Engineer: The target is a DUF4833 domain-containing protein from Sphingobacterium.

Target sequence: MKKLIFFVVITLTSLNIQAQDGYPKPTAKDILFYIQHNRGKNTFIYQPNYTSNLRLNDKEPIKISRQLFDQNGEIKPLTGIQRRYAYGIKTEKLSDNHYEITLVSYPSQKLYLKFDTQNKPFVETTIAGKYIRINNLFIYLKEGSTGINIEAEYILFYGTDKSGKHIYSKLIL

Starting binder sequence: MSNKEKLKKLLEQLMTAFDLPVPFNDDIDTIIEDIEADIKEDYVEEKDKEIAKQVVKELKKLKQ

The two are predicted to dock like this:
Amino acid sequence: MKKLIFFVVITLTSLNIQAQDGYPKPTAKDILFYIQHNRGKNTFIYQPNYTSNLRLNDKEPIKISRQLFDQNGEIKPLTGIQRRYAYGIKTEKLSDNHYEITLVSYPSQKLYLKFDTQNKPFVETTIAGKYIRINNLFIYLKEGSTGINIEAEYILFYGTDKSGKHIYSKLIL
Amino acid sequence: MSNKEKLKKLLEQLMTAFDLPVPFNDDIDTIIEDIEADIKEDYVEEKDKEIAKQVVKELKKLKQ
């Protein structure tokens, strides 16, 4: 009985190492990264959009969905408003398996979709000169800002450095 | 409540329902078209449809 409790505590601690405390972990497969914010518990999931032979669609290399917390984690497509104003992306192919990505909501921060040495896609960026291989973003909306005055204070980028060490970086907005 | 205050409250509710971390940054006609398209395509969750329809109604009043 006591040995079983000890094992469970270790496992739970490992599962939460890269998640914002109190937020659900997405259940979809092959996630490039996901986005959450402090005004809700939904998760916006970014996945590779393969055509065939593990090749990405060059015009739309990333597909985006939302996982709805209040609907038992049901996964649905983005709305048109969410895609146009918040969670959609612009994509530019730079070369084979290499794309520049920008979020429509924060277009000054460039992200880069690449493939690693095991031929797995990942997204990376640099925040204030610091490299990060992205796992997830957390958007912190300024307390008291609402509606047309809604304002993000910063974005936390969670991920790993080039050695695989878990890090985070704050993008001040 | 004035029409501007009603619209502001409705927009706050709609933005919450859509998880929008930024304000709308387009003209009124484009915003109306985007909301109507989401309702027509059944992308809006049922619990939020009435708010979305009311936002469209109030935005259309600003054009009159």
């Amino acid at each position: 009985m006591k040995k079983l409790i000890f094992f469970v505590v270790i496992t739970l601690t490992s599962l939460n190492i890269q998640a914002q405390d109190g937020y659900p972990k997405p259940t979809a497969k092959d996630i490039l990264f996901y986005i959450q914010h402090n005004r809700g518990k939904n998760t916006f999931i970014y996945q590779p959009n393969y055509t065939s032979n593990l090749r990405l669609n060059d015009k739309e290399p990333i597909k985006i969905s939302r996982q709805l917390f209040d609907q038992n984690g049901e996964i649905k497509p983005l709305t048109g408003i969410q895609r146009r104003y918040a969670y959609g992306i612009k994509t530019e192919k730079l070369s084979d398996n290499h794309y520049e990505i920008t979020l429509v909501s924060y277009p000054s921060q460039k992200l880069y979709l690449k493939f690693d040495t095991q031929n797995k896609p990942f997204v990376e960026t640099t925040i204030a000169g610091k490299y990060i291989r992205i796992n997830n973003l957390f958007i912190y909306l300024k307390e008291g800002s609402t509606g047309i005055n809604i304002e993000a204070e910063y974005i936390l980028f969670y991920g790993t450095d080039k050695s695989g060490k878990h890090i985070y970086s704050k993008l001040i907005l | 409540m004035s029409n501007k205050e009603k619209l502001k409250k409705l927009l706050e509710q709609l933005m919450t329902a859509f998880d929008l971390p930024v304000p709308f940054n387009d003209d009124i006609d484009t915003i109306i078209e985007d909301i109507e398209a989401d309702i027509k395509e059944d992308y809006v969750e049922e619990k939020d449809k009435e708010i979305a329809k009311q936002v469209v109604k109030e935005l259309k009043k600003l054009k009159q």

Analyst: Every pose and every effect on binding discussed here comes from computer prediction; none has been measured in a laboratory.

Engineer: The first trial makes two replacements in the binder: phenylalanine in place of Ile31, and tyrosine in place of Glu45. Ile31, in the second helix, only grazes the target's Tyr85. Glu45, in the loop before the third helix, forms salt bridges with the target's Arg66 and Lys76. What happens?

Analyst: The predicted binding is about level with the starting design, which stays as the reference. Phe31 now rests on the target's Tyr85, while Tyr45 touches Leu68, Gln71 and Lys76 and hydrogen-bonds to Glu74. Perhaps these contacts offset the lost charge pairs, but the trial can't separate the two replacements.

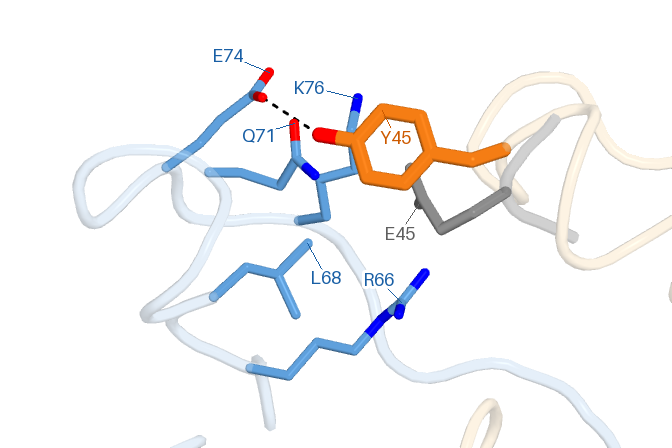
Tyrosine (orange) in place of the binder's Glu45 (gray), with the target's Arg66, Leu68, Gln71, Glu74 and Lys76 in blue. Throughout, dashed lines are the polar contacts of just the one model drawn; the text counts only contacts that most of the models share.

Engineer: Next, lysine in place of Ile35. This second-helix residue lies against the target's Ile81.

Analyst: This variant is expected to be a far weaker binder, so the reference stands. Lys35 still touches Ile81, but a charged side chain now meets a greasy one, which is the likely cost.

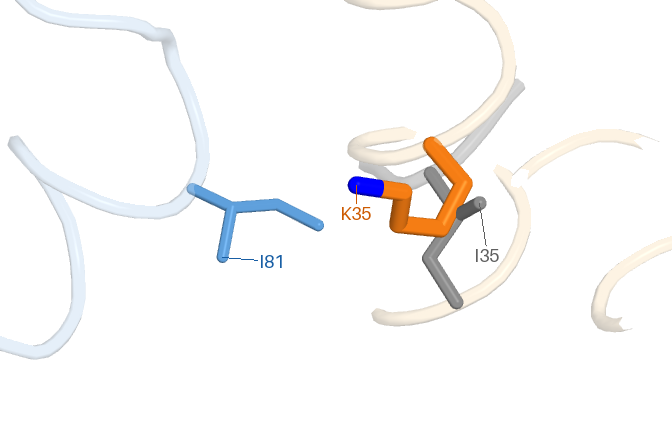
Lysine in place of the binder's Ile35, with the target's Ile81.

Engineer: The next trial pairs leucine in place of Val22 with alanine in place of Pro23. Both sit in the loop after the first helix, where Val22 touches the target's Ser105 and Tyr106, and Pro23 touches Ile148.

Analyst: It ranks far lower, and the reference is unchanged. The prediction doesn't settle on a dependable placement for the binder, so there are no new contacts to read. Nor can the damage be assigned to either replacement; both are modest changes in size, and the contacts don't explain so large an effect.

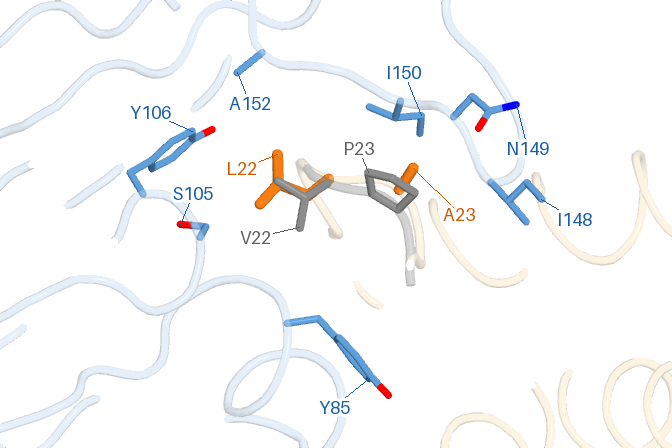
Leucine in place of Val22 and alanine in place of Pro23, with the target's Tyr85, Ser105, Tyr106, Ile148, Asn149, Ile150 and Ala152.

Engineer: Now leucine in place of Tyr43, in the loop after the second helix. The tyrosine lies on the target's Pro77 and Thr79, and its backbone hydrogen-bonds to Arg66.

Analyst: This is a far better predicted binder and becomes the reference. Leu43 keeps all of those contacts, backbone bond included, so the contacts alone don't explain the large gain.

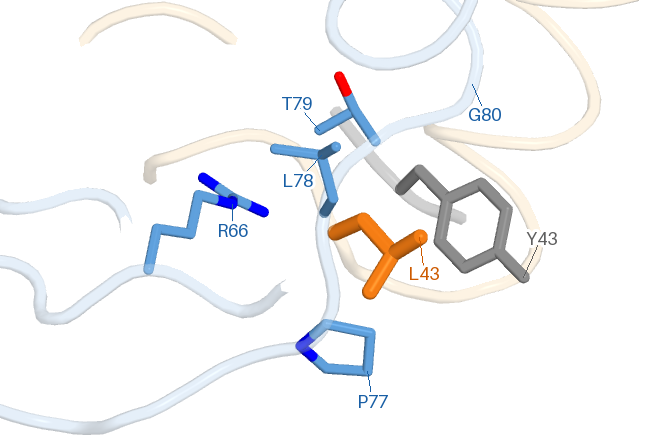
Leucine in place of the binder's Tyr43, with the target's Arg66, Pro77, Leu78, Thr79 and Gly80.

Engineer: Building on that, tyrosine in place of Phe18 and leucine in place of Phe24. Phe18, in the first helix, touches the target's Thr79 and Ile81, and its backbone bonds to Gln82. Phe24, in the following loop, touches Tyr85.

Analyst: The pair is predicted to improve binding, and both replacements are carried forward in the new reference. Tyr18 keeps its earlier contacts and adds Gln82; Leu24 keeps Tyr85 and adds Ile81. The wider contact probably helps, though how much each replacement contributes is unknown.

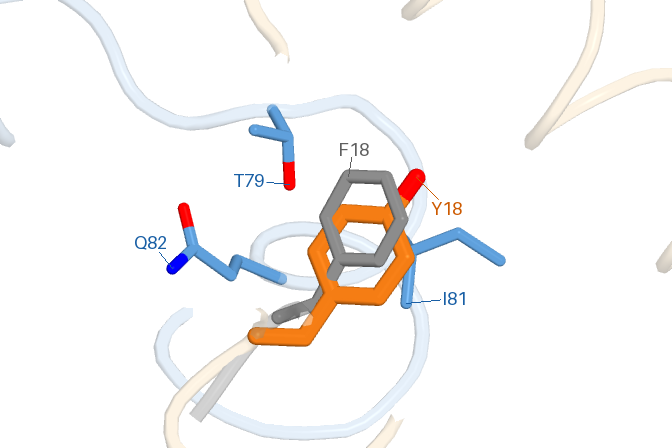
Tyrosine in place of the binder's Phe18, with the target's Thr79, Ile81 and Gln82.

Engineer: What about leucine in place of Pro21? In that same loop, the proline touches the target's Ala86 and Ile139.

Analyst: It is inferior by the score, and the reference remains. Leu21 actually touches more of the target: His37, Ala86, Tyr87, Ile139 and Leu141. Meanwhile the neighboring Val22 loses Ser105 and Tyr106. The bulkier side chain may gain its own contacts at its neighbor's expense.

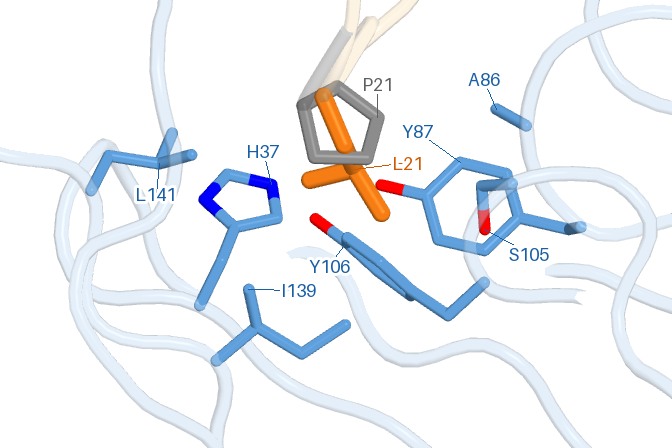
Leucine in place of the binder's Pro21, with the target's His37, Ala86, Tyr87, Ser105, Tyr106, Ile139 and Leu141.

Engineer: Then tyrosine in place of Asp19, at the end of the first helix. The aspartate hydrogen-bonds to the target's His37 and Asn42, also touches Phe44 and Tyr87, and has a backbone bond to Tyr87.

Analyst: The replacement is predicted to impair binding badly, so it isn't kept. Tyr19 has backbone bonds to His37 and Tyr87 and lies against His37, Gly40, Asn42 and Phe44. What disappears is the aspartate's hydrogen bonding to Asn42, along with its negative charge. A large aromatic ring seems a poor substitute for a small acid here.

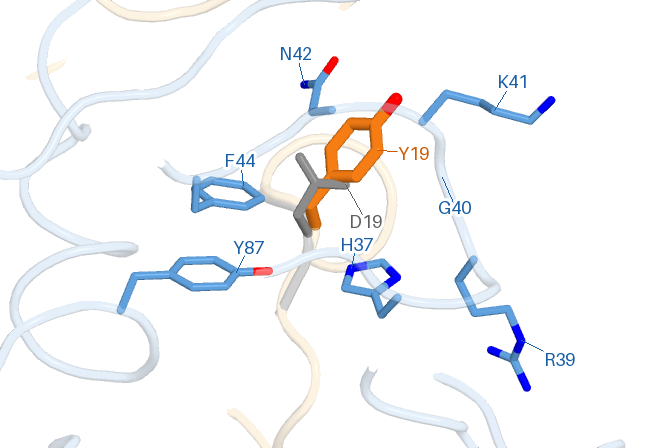
Tyrosine in place of the binder's Asp19, with the target's His37, Arg39, Gly40, Lys41, Asn42, Phe44 and Tyr87.

Engineer: Back at position 43, try isoleucine in place of Leu43, which touches the target's Thr79 and makes the backbone bond to Arg66.

Analyst: This one ranks lower, and leucine stays in the reference. Ile43 makes the same contacts, and Glu45 even gains a salt bridge with the target's Arg66, so the contacts don't account for the drop. As the two side chains match in size and greasiness, their difference in shape may matter.

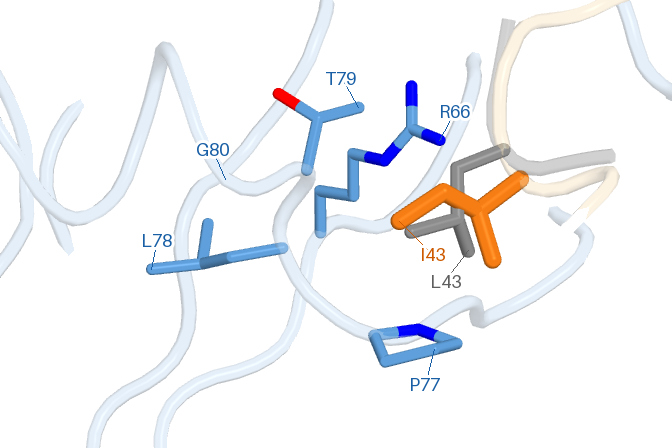
Isoleucine in place of the binder's Leu43, with the target's Arg66, Pro77, Leu78, Thr79 and Gly80.

Engineer: Next, leucine in place of Tyr18 together with alanine in place of Asp26. Tyr18 touches the target's Thr79, Ile81 and Gln82, with a backbone bond to Gln82. Asp26, in the loop before the second helix, hydrogen-bonds to Tyr85.

Analyst: There is no real change in predicted binding, and the reference is kept. Leu18 holds on to Ile81 and the backbone bond, while Ala26 still touches Tyr85. The binder's Asp34 picks up a hydrogen bond to Tyr85, which may make up for the one Asp26 loses.

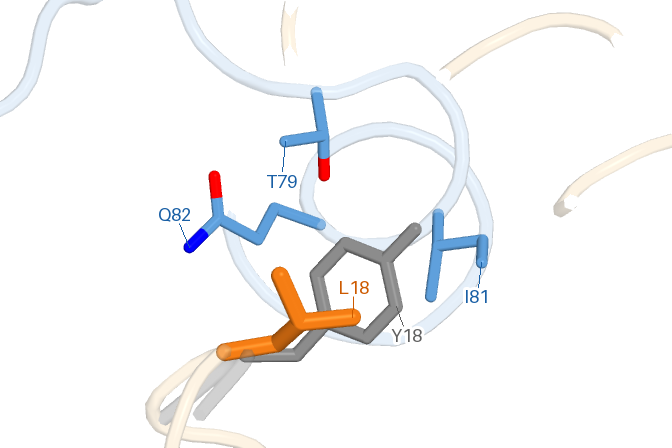
Leucine in place of the binder's Tyr18, with the target's Thr79, Ile81 and Gln82.

Engineer: Consider glutamate in place of Leu20, a loop residue that lies on the target's Ile81.

Analyst: It is expected to be a much weaker binder, and the reference doesn't move. Glu20 leaves Ile81 and makes only slight contact with Ala86 and Tyr87. A charged side chain probably can't replace a greasy one at this spot.

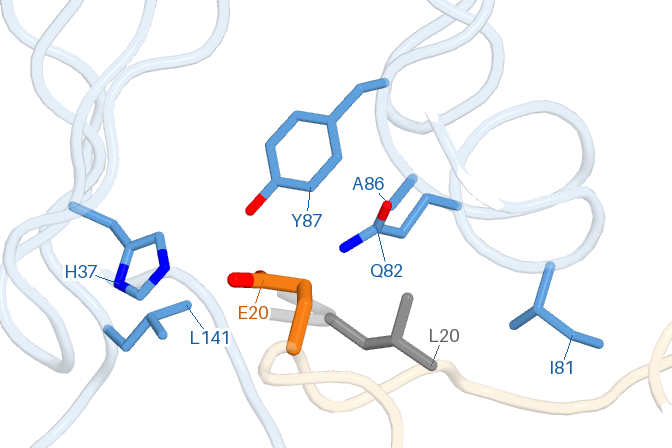
Glutamate in place of the binder's Leu20, with the target's His37, Ile81, Gln82, Ala86, Tyr87 and Leu141.

Engineer: The following trial has four replacements: isoleucine in place of Asp19, leucine in place of Thr30, histidine in place of Asp38 and threonine in place of Leu43. Asp19 and Leu43 have the contacts already described. In the second helix, Thr30 touches the target's Arg84, while Asp38 touches Thr79 and its side chain hydrogen-bonds to the backbone of Gly80 and Ile81.

Analyst: The set ranks far lower, leaving the reference in place. Again the model finds no trustworthy placement, so new contacts can't be described. Losing two acids that hydrogen-bond to the target may contribute, but four simultaneous changes hide each one's share.

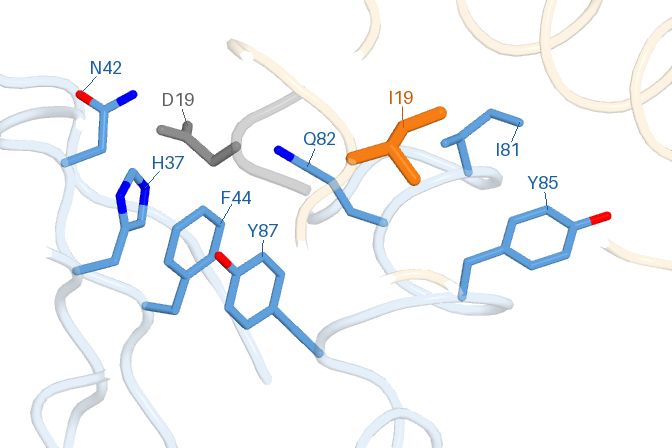
Isoleucine in place of the binder's Asp19, with the variant laid onto the earlier design's pose beside the target's His37, Asn42, Phe44, Ile81, Gln82, Tyr85 and Tyr87.

Engineer: Another set of four: isoleucine in place of Met15, valine in place of Thr16, phenylalanine in place of Tyr18 and proline in place of Leu24. Met15 touches the target's Gly147, and Thr16 has no lasting contact. Tyr18 is as before, and Leu24 touches Ile81 and Tyr85.

Analyst: By the score it is roughly equal to the reference, which is retained. Ile15 reaches Gly147, Ile148 and Ile150, but Phe18 loses Gln82 and Pro24 loses Ile81. Val16 still touches nothing steadily. Gains and losses may cancel out.

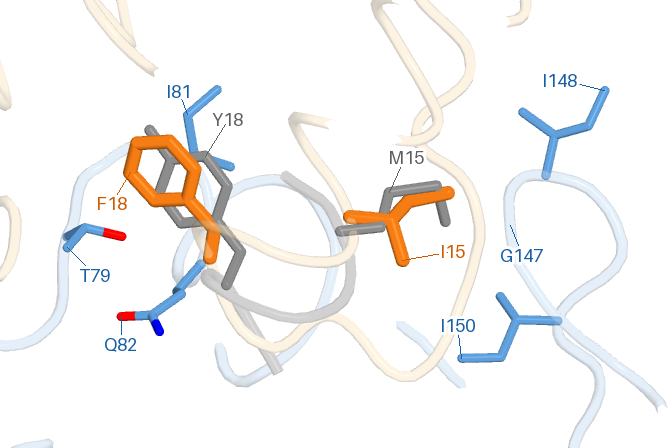
Phenylalanine in place of Tyr18 and isoleucine in place of Met15, with the target's Thr79, Ile81, Gln82, Gly147, Ile148 and Ile150.

Engineer: Now glycine in place of Glu12, valine in place of Met15, leucine in place of Asp34 and proline in place of Glu46. Glu12 hydrogen-bonds to the target's Thr146 and touches Gly147, which Met15 also touches. Asp34 contacts Ile81 and forms a salt bridge with Arg84. Glu46, at the third helix, has no steady contact.

Analyst: This set is a better predicted binder, and all four replacements enter the new reference. Leu34 spreads over Gly80, Ile81, Arg84 and Tyr85, Val15 touches Gly147 and Ile150, and Pro46 meets Gln71. Gly12 has little contact. The binder's Asp26 now forms a salt bridge with Arg84, which may replace the one given up at position 34. No single replacement can be credited.

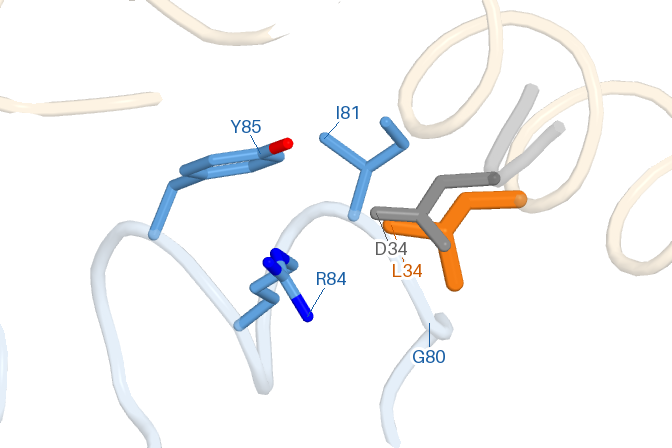
Leucine in place of the binder's Asp34, with the target's Gly80, Ile81, Arg84 and Tyr85.

Engineer: Try arginine in place of Lys8, a first-helix residue that touches the target's Ile148.

Analyst: Predicted binding is essentially unchanged, so lysine stays. Arg8 makes a fainter contact with Ile148. Both side chains are long and positively charged, which probably explains the small difference.

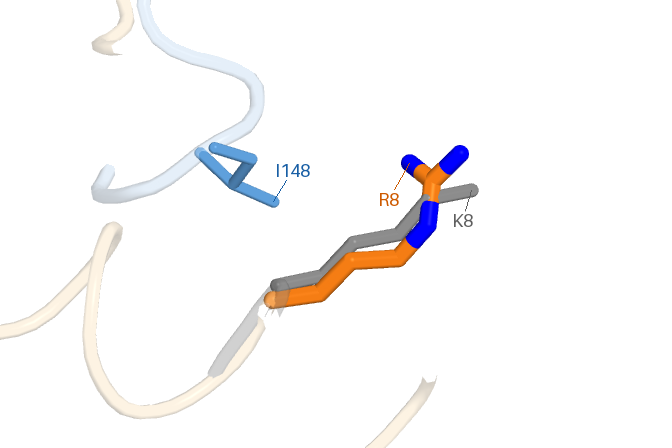
Arginine in place of the binder's Lys8, with the target's Ile148.

Engineer: Next, leucine in place of Val15 and serine in place of Tyr18. Val15 touches the target's Gly147 and Ile150; Tyr18 covers Thr79, Ile81 and Gln82.

Analyst: The pair is a far poorer predicted binder, and the reference holds. Leu15 touches only Ile148, and Ser18 keeps just the backbone bond to Gln82. The binder's Leu20 also loses Ile81 and Gln82. Serine is probably too small to cover the surface Tyr18 covers, though leucine at 15 may share the blame.

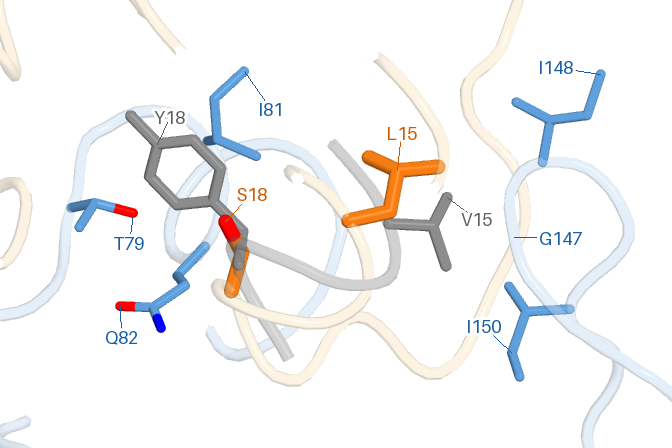
Serine in place of Tyr18 and leucine in place of Val15, with the target's Thr79, Ile81, Gln82, Gly147, Ile148 and Ile150.

Engineer: And proline in place of Asp19? In the reference, the aspartate hydrogen-bonds to the target's His37, touches Phe44, and has backbone bonds to His37 and Tyr87.

Analyst: Predicted binding suffers severely, and the replacement is dropped. The whole binder shifts, leaving Pro19 touching only Glu151. Proline can't supply the aspartate's charge or its side-chain hydrogen bonding, a likely part of the loss.

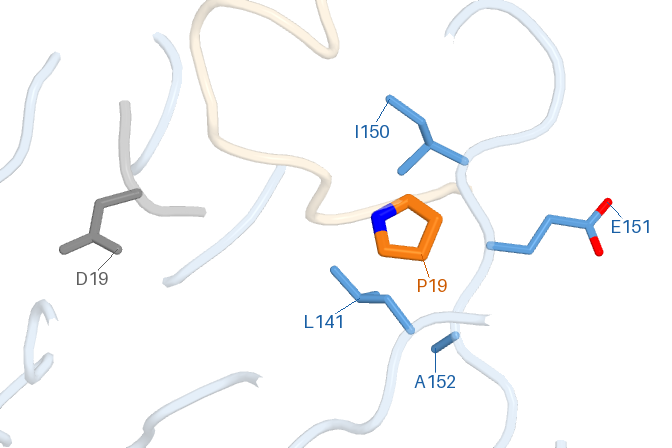
Proline in place of the binder's Asp19, with the old binder laid onto the new pose beside the target's Leu141, Ile150, Glu151 and Ala152.

Engineer: Which design finishes on top?

Analyst: The reference that came out of the set with glycine at 12 and leucine at 34. It is expected to be a far stronger binder than the starting design.

Final binder sequence: MSNKEKLKKLLGQLVTAYDLPVPLNDDIDTIIELIEADIKEDLVEPKDKEIAKQVVKELKKLKQ

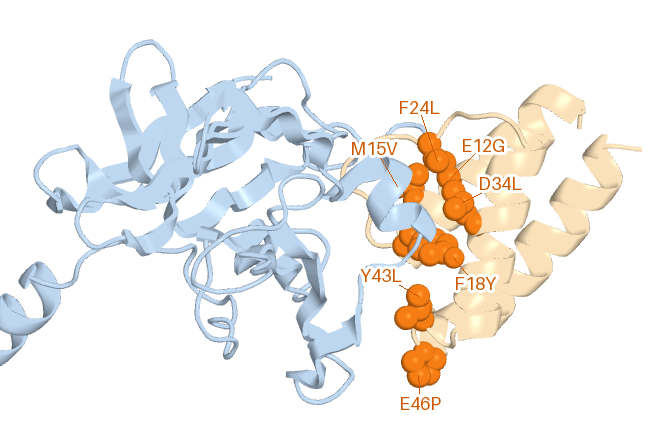
The whole final complex, with the target in pale blue, the binder in pale orange, and the side chains that differ from the start as orange spheres.

Engineer: So what does this target want from a binder?

Analyst: The predictions favor greasy side chains around the target's Ile81. Binder positions 20 and 35 carry the clearest lesson: leucine and isoleucine suit them, and a charge at either is predicted to be very costly. Leucine at 34 looks favorable too, but it was only tested in company.

Position 19 favors aspartate, which bonds with the target's His37. Tyrosine and proline each do far worse there, and isoleucine appears only in a set that fails to settle. Asp38 also looks worth keeping for its bonds to the backbone of Gly80 and Ile81, on weaker evidence, since it changed only in that same set.

Position 43 favors leucine over tyrosine and isoleucine, for reasons the contacts don't show. Position 21 favors proline over leucine. Val22 and Pro23 are best left together, as their joint replacement fares badly.

Position 18 accepts tyrosine, phenylalanine or leucine in the combinations tried, but serine looks too small. Position 8 takes lysine or arginine about equally well.

In short, the predictions favor greasy contact at Ile81 and an acid facing His37, and they warn against putting charge where the grease belongs.